The target is a MaoC-like domain-containing protein from Blastochloris: MTSTADSLQPSWPEAASPKPLWPHPGDRFEKTFTFSAAEISDFATRCGDTNPLHHDADYAANSRFRGLIACGPHTSAVFIALIANWFARDWEIIGQEFQVRFDQAVRVDTPVRMAWTVAEIDTNSAGTRAKLVVTGAAVDPAGRPVLTGRASVVLWAKAG

The starting nanobody, numbered sequentially rather than by an antibody scheme: QVKLEESGGGSVQTGGSLRLTCAASGRIHSIFSMGWFRQAPGKEREFVSGIIMVVDSPGYADSVKGRFTISRDNAKNTVDLQMNSLKPEDTAIYYCAATTWFSDSDDPEFYQYWGQGTQVTVSS

Co-folded model of the target and the binder:
Amino acid sequence: MTSTADSLQPSWPEAASPKPLWPHPGDRFEKTFTFSAAEISDFATRCGDTNPLHHDADYAANSRFRGLIACGPHTSAVFIALIANWFARDWEIIGQEFQVRFDQAVRVDTPVRMAWTVAEIDTNSAGTRAKLVVTGAAVDPAGRPVLTGRASVVLWAKAG
Amino acid sequence: QVKLEESGGGSVQTGGSLRLTCAASGRIHSIFSMGWFRQAPGKEREFVSGIIMVVDSPGYADSVKGRFTISRDNAKNTVDLQMNSLKPEDTAIYYCAATTWFSDSDDPEFYQYWGQGTQVTVSS
Repeated sequence: MTSTADSLQPSWPEAASPKPLWPHPGDRFEKTFTFSAAEISDFATRCGDTNPLHHDADYAANSRFRGLIACGPHTSAVFIALIANWFARDWEIIGQEFQVRFDQAVRVDTPVRMAWTVAEIDTNSAGTRAKLVVTGAAVDPAGRPVLTGRASVVLWAKAG
Repeated sequence: QVKLEESGGGSVQTGGSLRLTCAASGRIHSIFSMGWFRQAPGKEREFVSGIIMVVDSPGYADSVKGRFTISRDNAKNTVDLQMNSLKPEDTAIYYCAATTWFSDSDDPEFYQYWGQGTQVTVSS
């Protein structure tokens, strides 16, 4: 004999649907960023990076890049922050691992489209935490990759 | 745990066109990039075209640039290779490949999953 508590469940409001508890594989988000000369120099200064390619417009103009470029820590920080900012809307989030490849220099005042997708999700048996693996890339206006990456994060419900 | 199946191969005359399709199944959301390689008799497998899935960023070997176009169909979970202005030197077995690694590669060693291959023959 089956005993079902389901036959006693109250009706849910039809006008409101709860958010899904966790993200799903295939969920995707993106945002476009541009790095100004002032931002590039300011970030590099905070990192203690004195490479003139990040600071001196005349020096950079005479380099093979023909202009200022953002330092790798700057572009990678913006790339991973997109993950945090996206998921923090609905969950508490902590990053675990981040791997990035610098495929091309990121030039001053050049729009970079950064995108991530959920590749995997693994929830604990209690349903209180989820570990996500996300993969991503950033492309220049010609569609060529400037960054590629993989990250893992842990999500849990926001404190009530 | 990704399976790939190619279709669309065949024979055409020089200057003709063919469209290859690769259907992916299984853990498709884990795929970072998909691409096409080809192998002519007595030669090594060489890169033709690839696409980074999350941004739809295509890449092409110099020998096919301007003649071949790679694209995705999200509804069917397929990656297509439109081959125009075909030449006899395009004759080969064409293989679909996929990887879950976030590595830049036109190197076949970076691809984990492979289709069976489909023959393309271009006659003069």

Every structure and binding outcome here comes from a model, not from a measurement.

## Trial 1: F32L, F102D

With F32L and F102D included, the binder is predicted to fall far short of the starting design, our first template. In CDR1, L32 keeps target T135 but trades T148 for G136. In CDR3, F102 lies across target Q99, V100 and T148 to R150, and aspartate gives this up for a salt bridge with target R101. Binder S103 gains hydrogen bonds while V55 loses target A137. The new polar contacts probably cannot repay the lost packing.

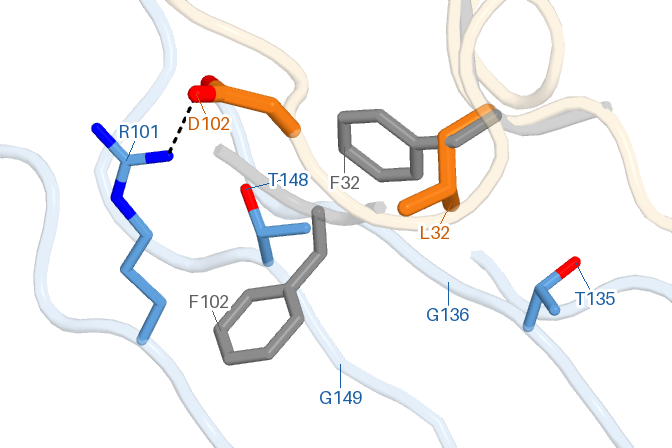
F102D and F32L near target R101, T135 and T148, with the old binder laid onto the new pose (old side chains gray, new orange, target blue). Dashes in these pictures mark polar contacts in a single prediction; some don't hold up in repeat predictions, and the text doesn't count them.

## Trial 2: F32L, S57R, S103D

Under F32L, S57R and S103D, interaction with the target is predicted to be strongly disfavoured, and no reliable pose emerges. In the template, S57 of CDR2 hydrogen-bonds to the backbone of target G143, while S103 only grazes target R101. Arginine may be too long to replace that serine, though the ring at binder 32 disappears too.

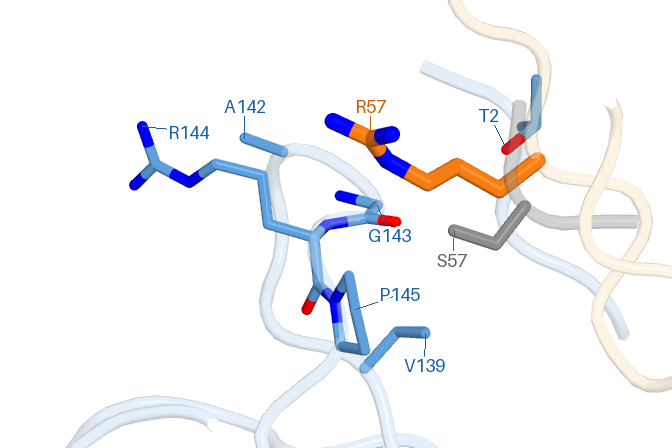
S57R beside target G143, R144 and P145.

## Trial 3: S30P, I52V, V54I

S30P, I52V and V54I yield a binder expected to grip far less firmly than the template, with no dependable pose. Binder S30 is peripheral, but I52 rests on target P145, and V54 nestles against target A115 to T117, G136 and A137 while hydrogen-bonding to the backbone of the contact at R28. Even an added methylene may crowd that site, although shortening I52 or stiffening CDR1 with proline could also be responsible.

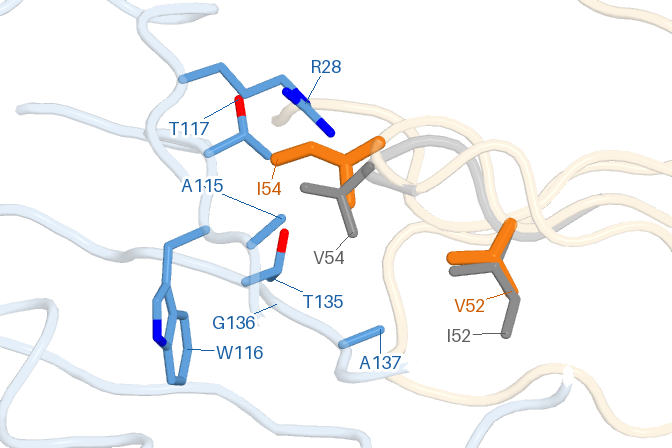
V54I and I52V laid onto the template's pose, near target R28, T117 and A137.

## Trial 4: S30F, V54Y, D104T

As long as S30F, V54Y and D104T are present, the binder should, by prediction, badly underperform the template. The model cannot place it confidently. Tyrosine plausibly overfills the site V54 occupies on the target's strands, threonine cannot keep D104's salt bridge with target R101, and F30 adds bulk near target A119 and E120.

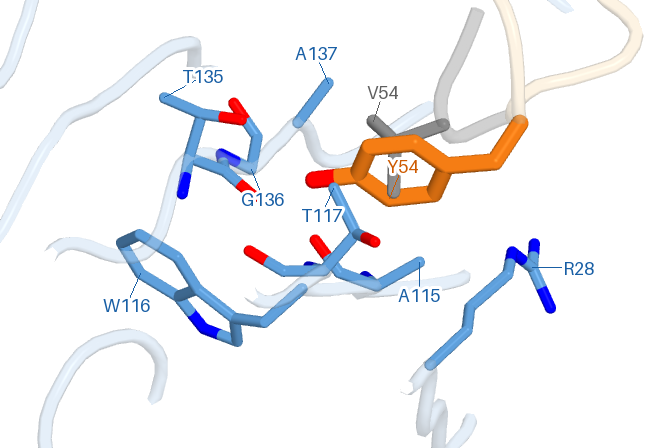
V54Y laid onto the template's pose, near target A115, T117 and G136.

## Trial 5: F32Y, I52K

With F32Y and I52K, the modelled interaction is heavily disfavoured, again without a trustworthy pose. Binder F32 packs against target T135 and T148, and I52 against target P145. Each change brings a polar group to a packing contact, where a hydroxyl or charge may shed water without finding a partner.

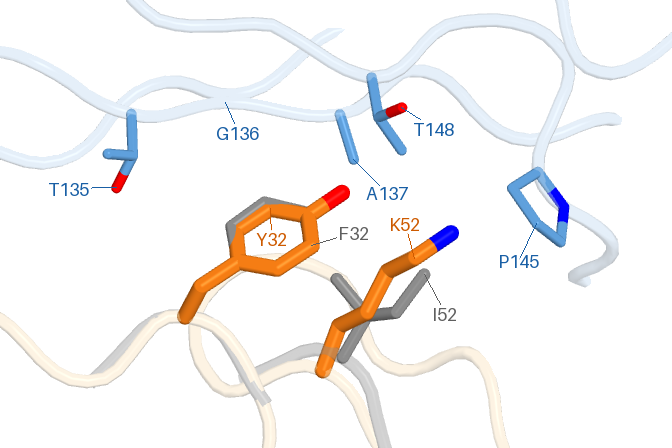
F32Y and I52K laid onto the template's pose, near target T135, P145 and T148.

## Trial 6: F102Q, S103A

F102Q and S103A give a binder predicted to hold the target more firmly than the template. Q102 keeps only target T148 and G149 from the phenylalanine's footprint, and A103, like the serine, just brushes target R101. These contacts do not explain the gain, but they show that an aromatic ring at binder 102 is dispensable. This variant becomes the template.

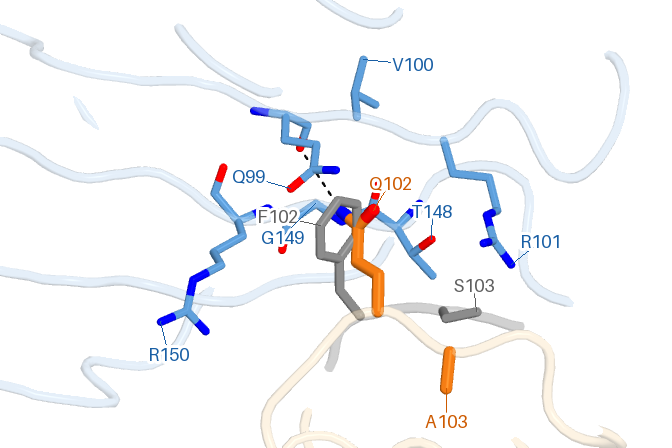
F102Q and S103A beside target R101, T148 and G149.

## Trial 7: Q102I, D107E, F110K

With Q102I, D107E and F110K included, the binder is expected to outbind the template. I102 keeps target T148 and G149 and recovers Q99 and V100, and binder S30 gains a hydrogen bond to the backbone of target A119. Binder positions 107 and 110 make no stable contact before or after. A branched hydrophobe lying across the strands is the likeliest explanation, though it is not tested alone. All three changes carry forward.

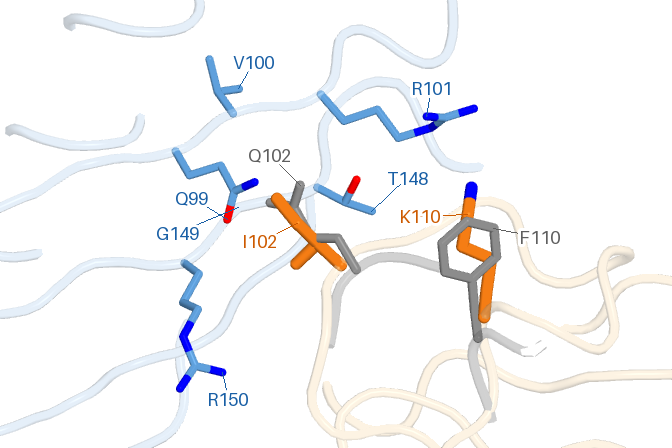
Q102I and F110K, with target Q99, V100, T148 and G149.

## Trial 8: S30N, T100G, D104L

Under S30N, T100G and D104L, predicted binding is strongly disfavoured. N30 loses the hydrogen bond to target A119, G100 loses the threonine's backbone hydrogen bond with target R150, and L104 gives up the salt bridge with target R101 without finding a lasting contact. Binder I102 also slips off target V100. Glycine may loosen CDR3, which would explain several of these losses together.

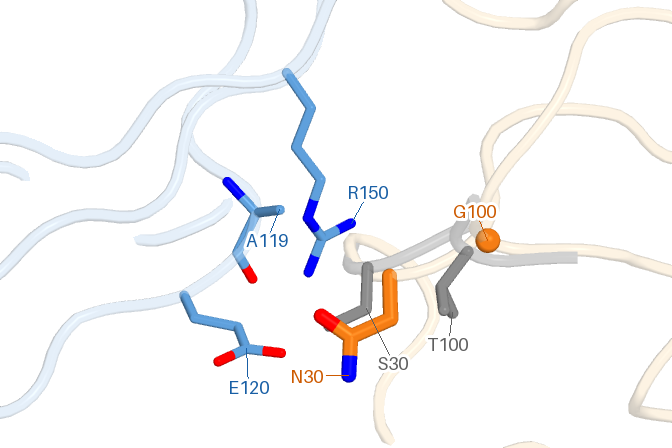
S30N and T100G, with target A119, E120 and R150.

## Trial 9: V55D, I102P

V55D and I102P produce a binder computed to grip much more weakly than the template, with no convincing pose. Binder V55 sits on target A137 and V139, a nonpolar patch poorly suited to a carboxylate. Proline at binder 102 constrains the backbone and lacks isoleucine's reach across the strands. Either could undo the interface.

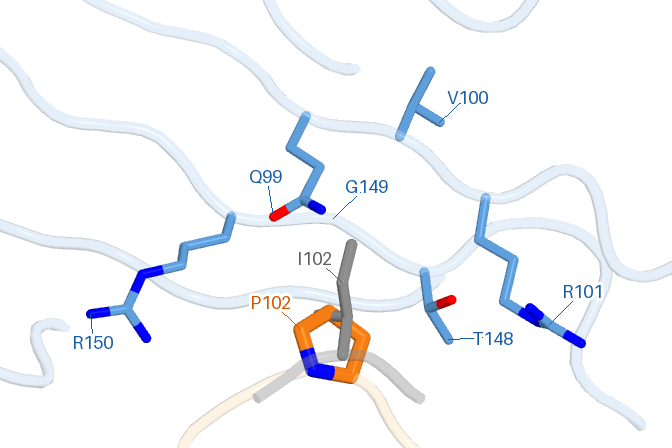
I102P laid onto the template's pose, near target Q99, T148 and G149.

## Trial 10: S33I, W101L, D104L

With S33I, W101L and D104L in place, the binder is predicted to outbind the template. L104 exchanges the salt bridge with target R101 for packing on target D103, P145 and T148. I33 makes no stable contact, and L101 only skims target R150. Binder F32 adds target G136, while I102 adds target R150 and a backbone hydrogen bond with T148. Binder I102 loses target V100, and S30 its hydrogen bond.

D104L found no partner in trial 8, so its value seems to depend on its neighbours, perhaps through how CDR3 settles. All three changes enter the template.

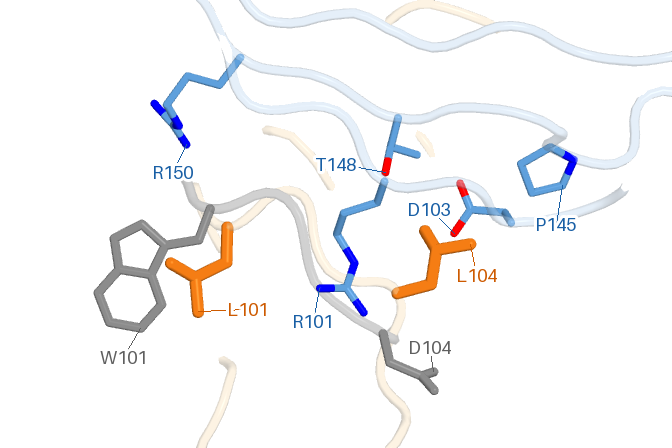
D104L and W101L, with target D103, P145, T148 and R150.

## Trial 11: H29Y, S30M, F32K

Under H29Y, S30M and F32K, the computed interaction is sharply disfavoured and the pose is uncertain. In the template, H29 leans on target P25 and G26, S30 is marginal, and F32 covers target T135, G136 and T148. Replacing that flat ring with a flexible, charged lysine is a plausible cause, but its neighbours in CDR1 also grow.

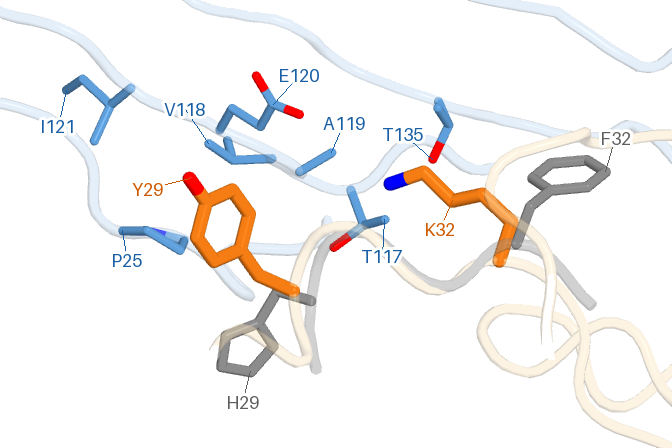
F32K and H29Y laid onto the template's pose, near target P25 and T135.

## Trial 12: H29M, S57W, I102L

H29M, S57W and I102L yield a binder predicted to hold far less firmly than the template. M29 trades target G26 for A119, and L102 keeps most of isoleucine's contacts but loses target R101. W57 packs along target G143 to P145 in place of the serine's hydrogen bond. Meanwhile binder V54 loses target W116 and T117, and V55 loses its backbone hydrogen bond with target R113, suggesting that tryptophan levers CDR2 out of position.

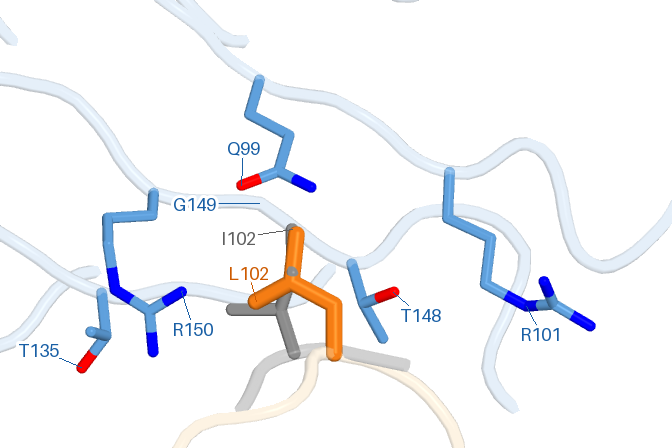
I102L beside target Q99, R101, T148 and R150.

## Trial 13: V54Y, S57M, L104V

With V54Y, S57M and L104V included, the binder is expected to trail the template by a wide margin, and no pose is reliable. Tyrosine again brings bulk to V54's close-fitting site, methionine lacks the hydroxyl that S57 offers target G143, and valine may be too short to cover the patch under L104.

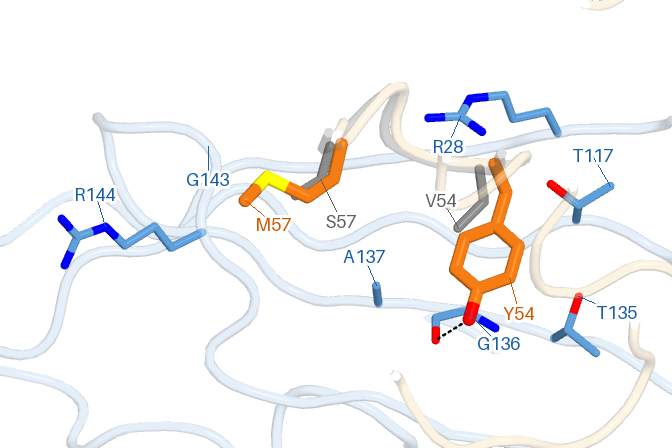
V54Y and S57M, near target R28, T117 and G143.

## Trial 14: V55H, T100S, L104F

With V55H, T100S and L104F, the interaction is predicted to be much less favourable, leaving no credible pose. Histidine puts a larger, polar ring where V55 meets target A137 and V139, and phenylalanine may fit poorly in L104's place. Serine could in principle keep T100's backbone hydrogen bond with target R150, but the effects cannot be separated.

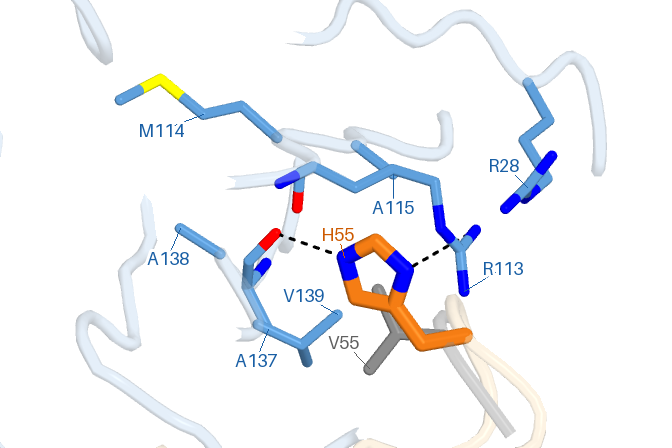
V55H beside target R113, A137 and V139.

## Trial 15: V54R, L101I

V54R and L101I give a binder modelled to grip far less firmly than the template, without a settled pose. Binder L101 hardly reaches target R150, so suspicion falls mainly on R54, which brings a long, positive side chain into a snug site beside target R28.

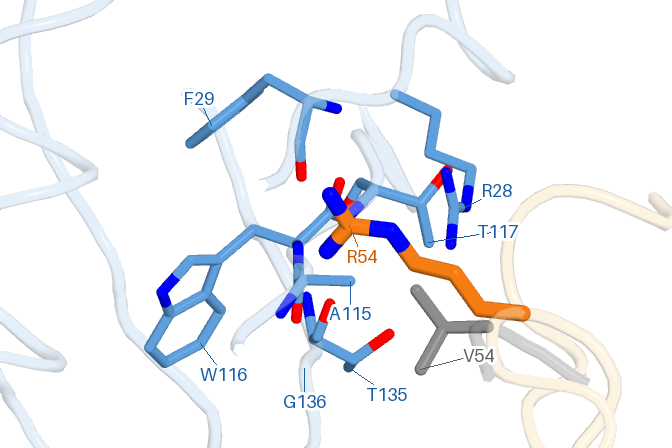
V54R laid onto the template's pose, near target R28, A115 and T117.

## What the target wants

The best design comes from trial 10 and carries S33I, W101L, F102I, S103A, D104L, D107E and F110K. It has a confidently modelled interface and is predicted to bind far better than the start.

Its sequence: QVKLEESGGGSVQTGGSLRLTCAASGRIHSIFIMGWFRQAPGKEREFVSGIIMVVDSPGYADSVKGRFTISRDNAKNTVDLQMNSLKPEDTAIYYCAATTLIALSDEPEKYQYWGQGTQVTVSS

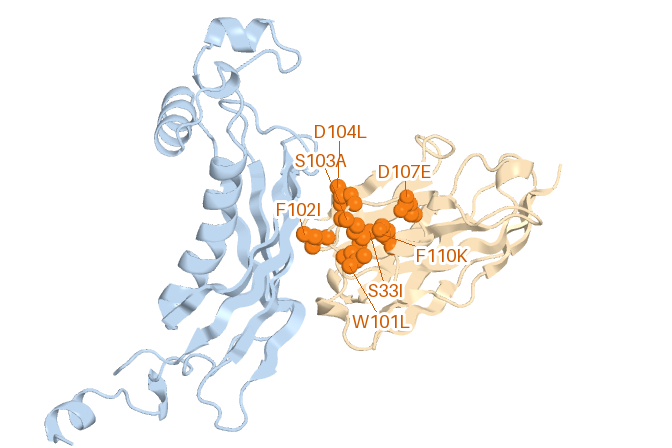
The final complex, with the target pale blue, the binder pale orange and side chains that differ from the start as orange spheres.

The predictions favor compact hydrophobes laid against the target's strands, supported by backbone hydrogen bonds. In CDR2, that means V54 against target A115 to T117, G136 and A137, V55 on target A137 and V139, I52 on target P145, and a small hydroxyl at binder 57 for target G143. In CDR1, they favor keeping H29 on target P25 and G26, and F32 over target T135, G136 and T148.

CDR3 has more room for change. The favored combination is I102 across target Q99 and T148 to R150, a small A103 against target R101, and L104 on target D103, P145 and T148, with T100 keeping its backbone hydrogen bond. A salt bridge to target R101 appears unnecessary.

The predictions argue against extra bulk or charge in CDR2, replacing F32, and glycine or proline at the CDR3 contacts. Because changes always came in groups, these preferences for individual positions remain inferences.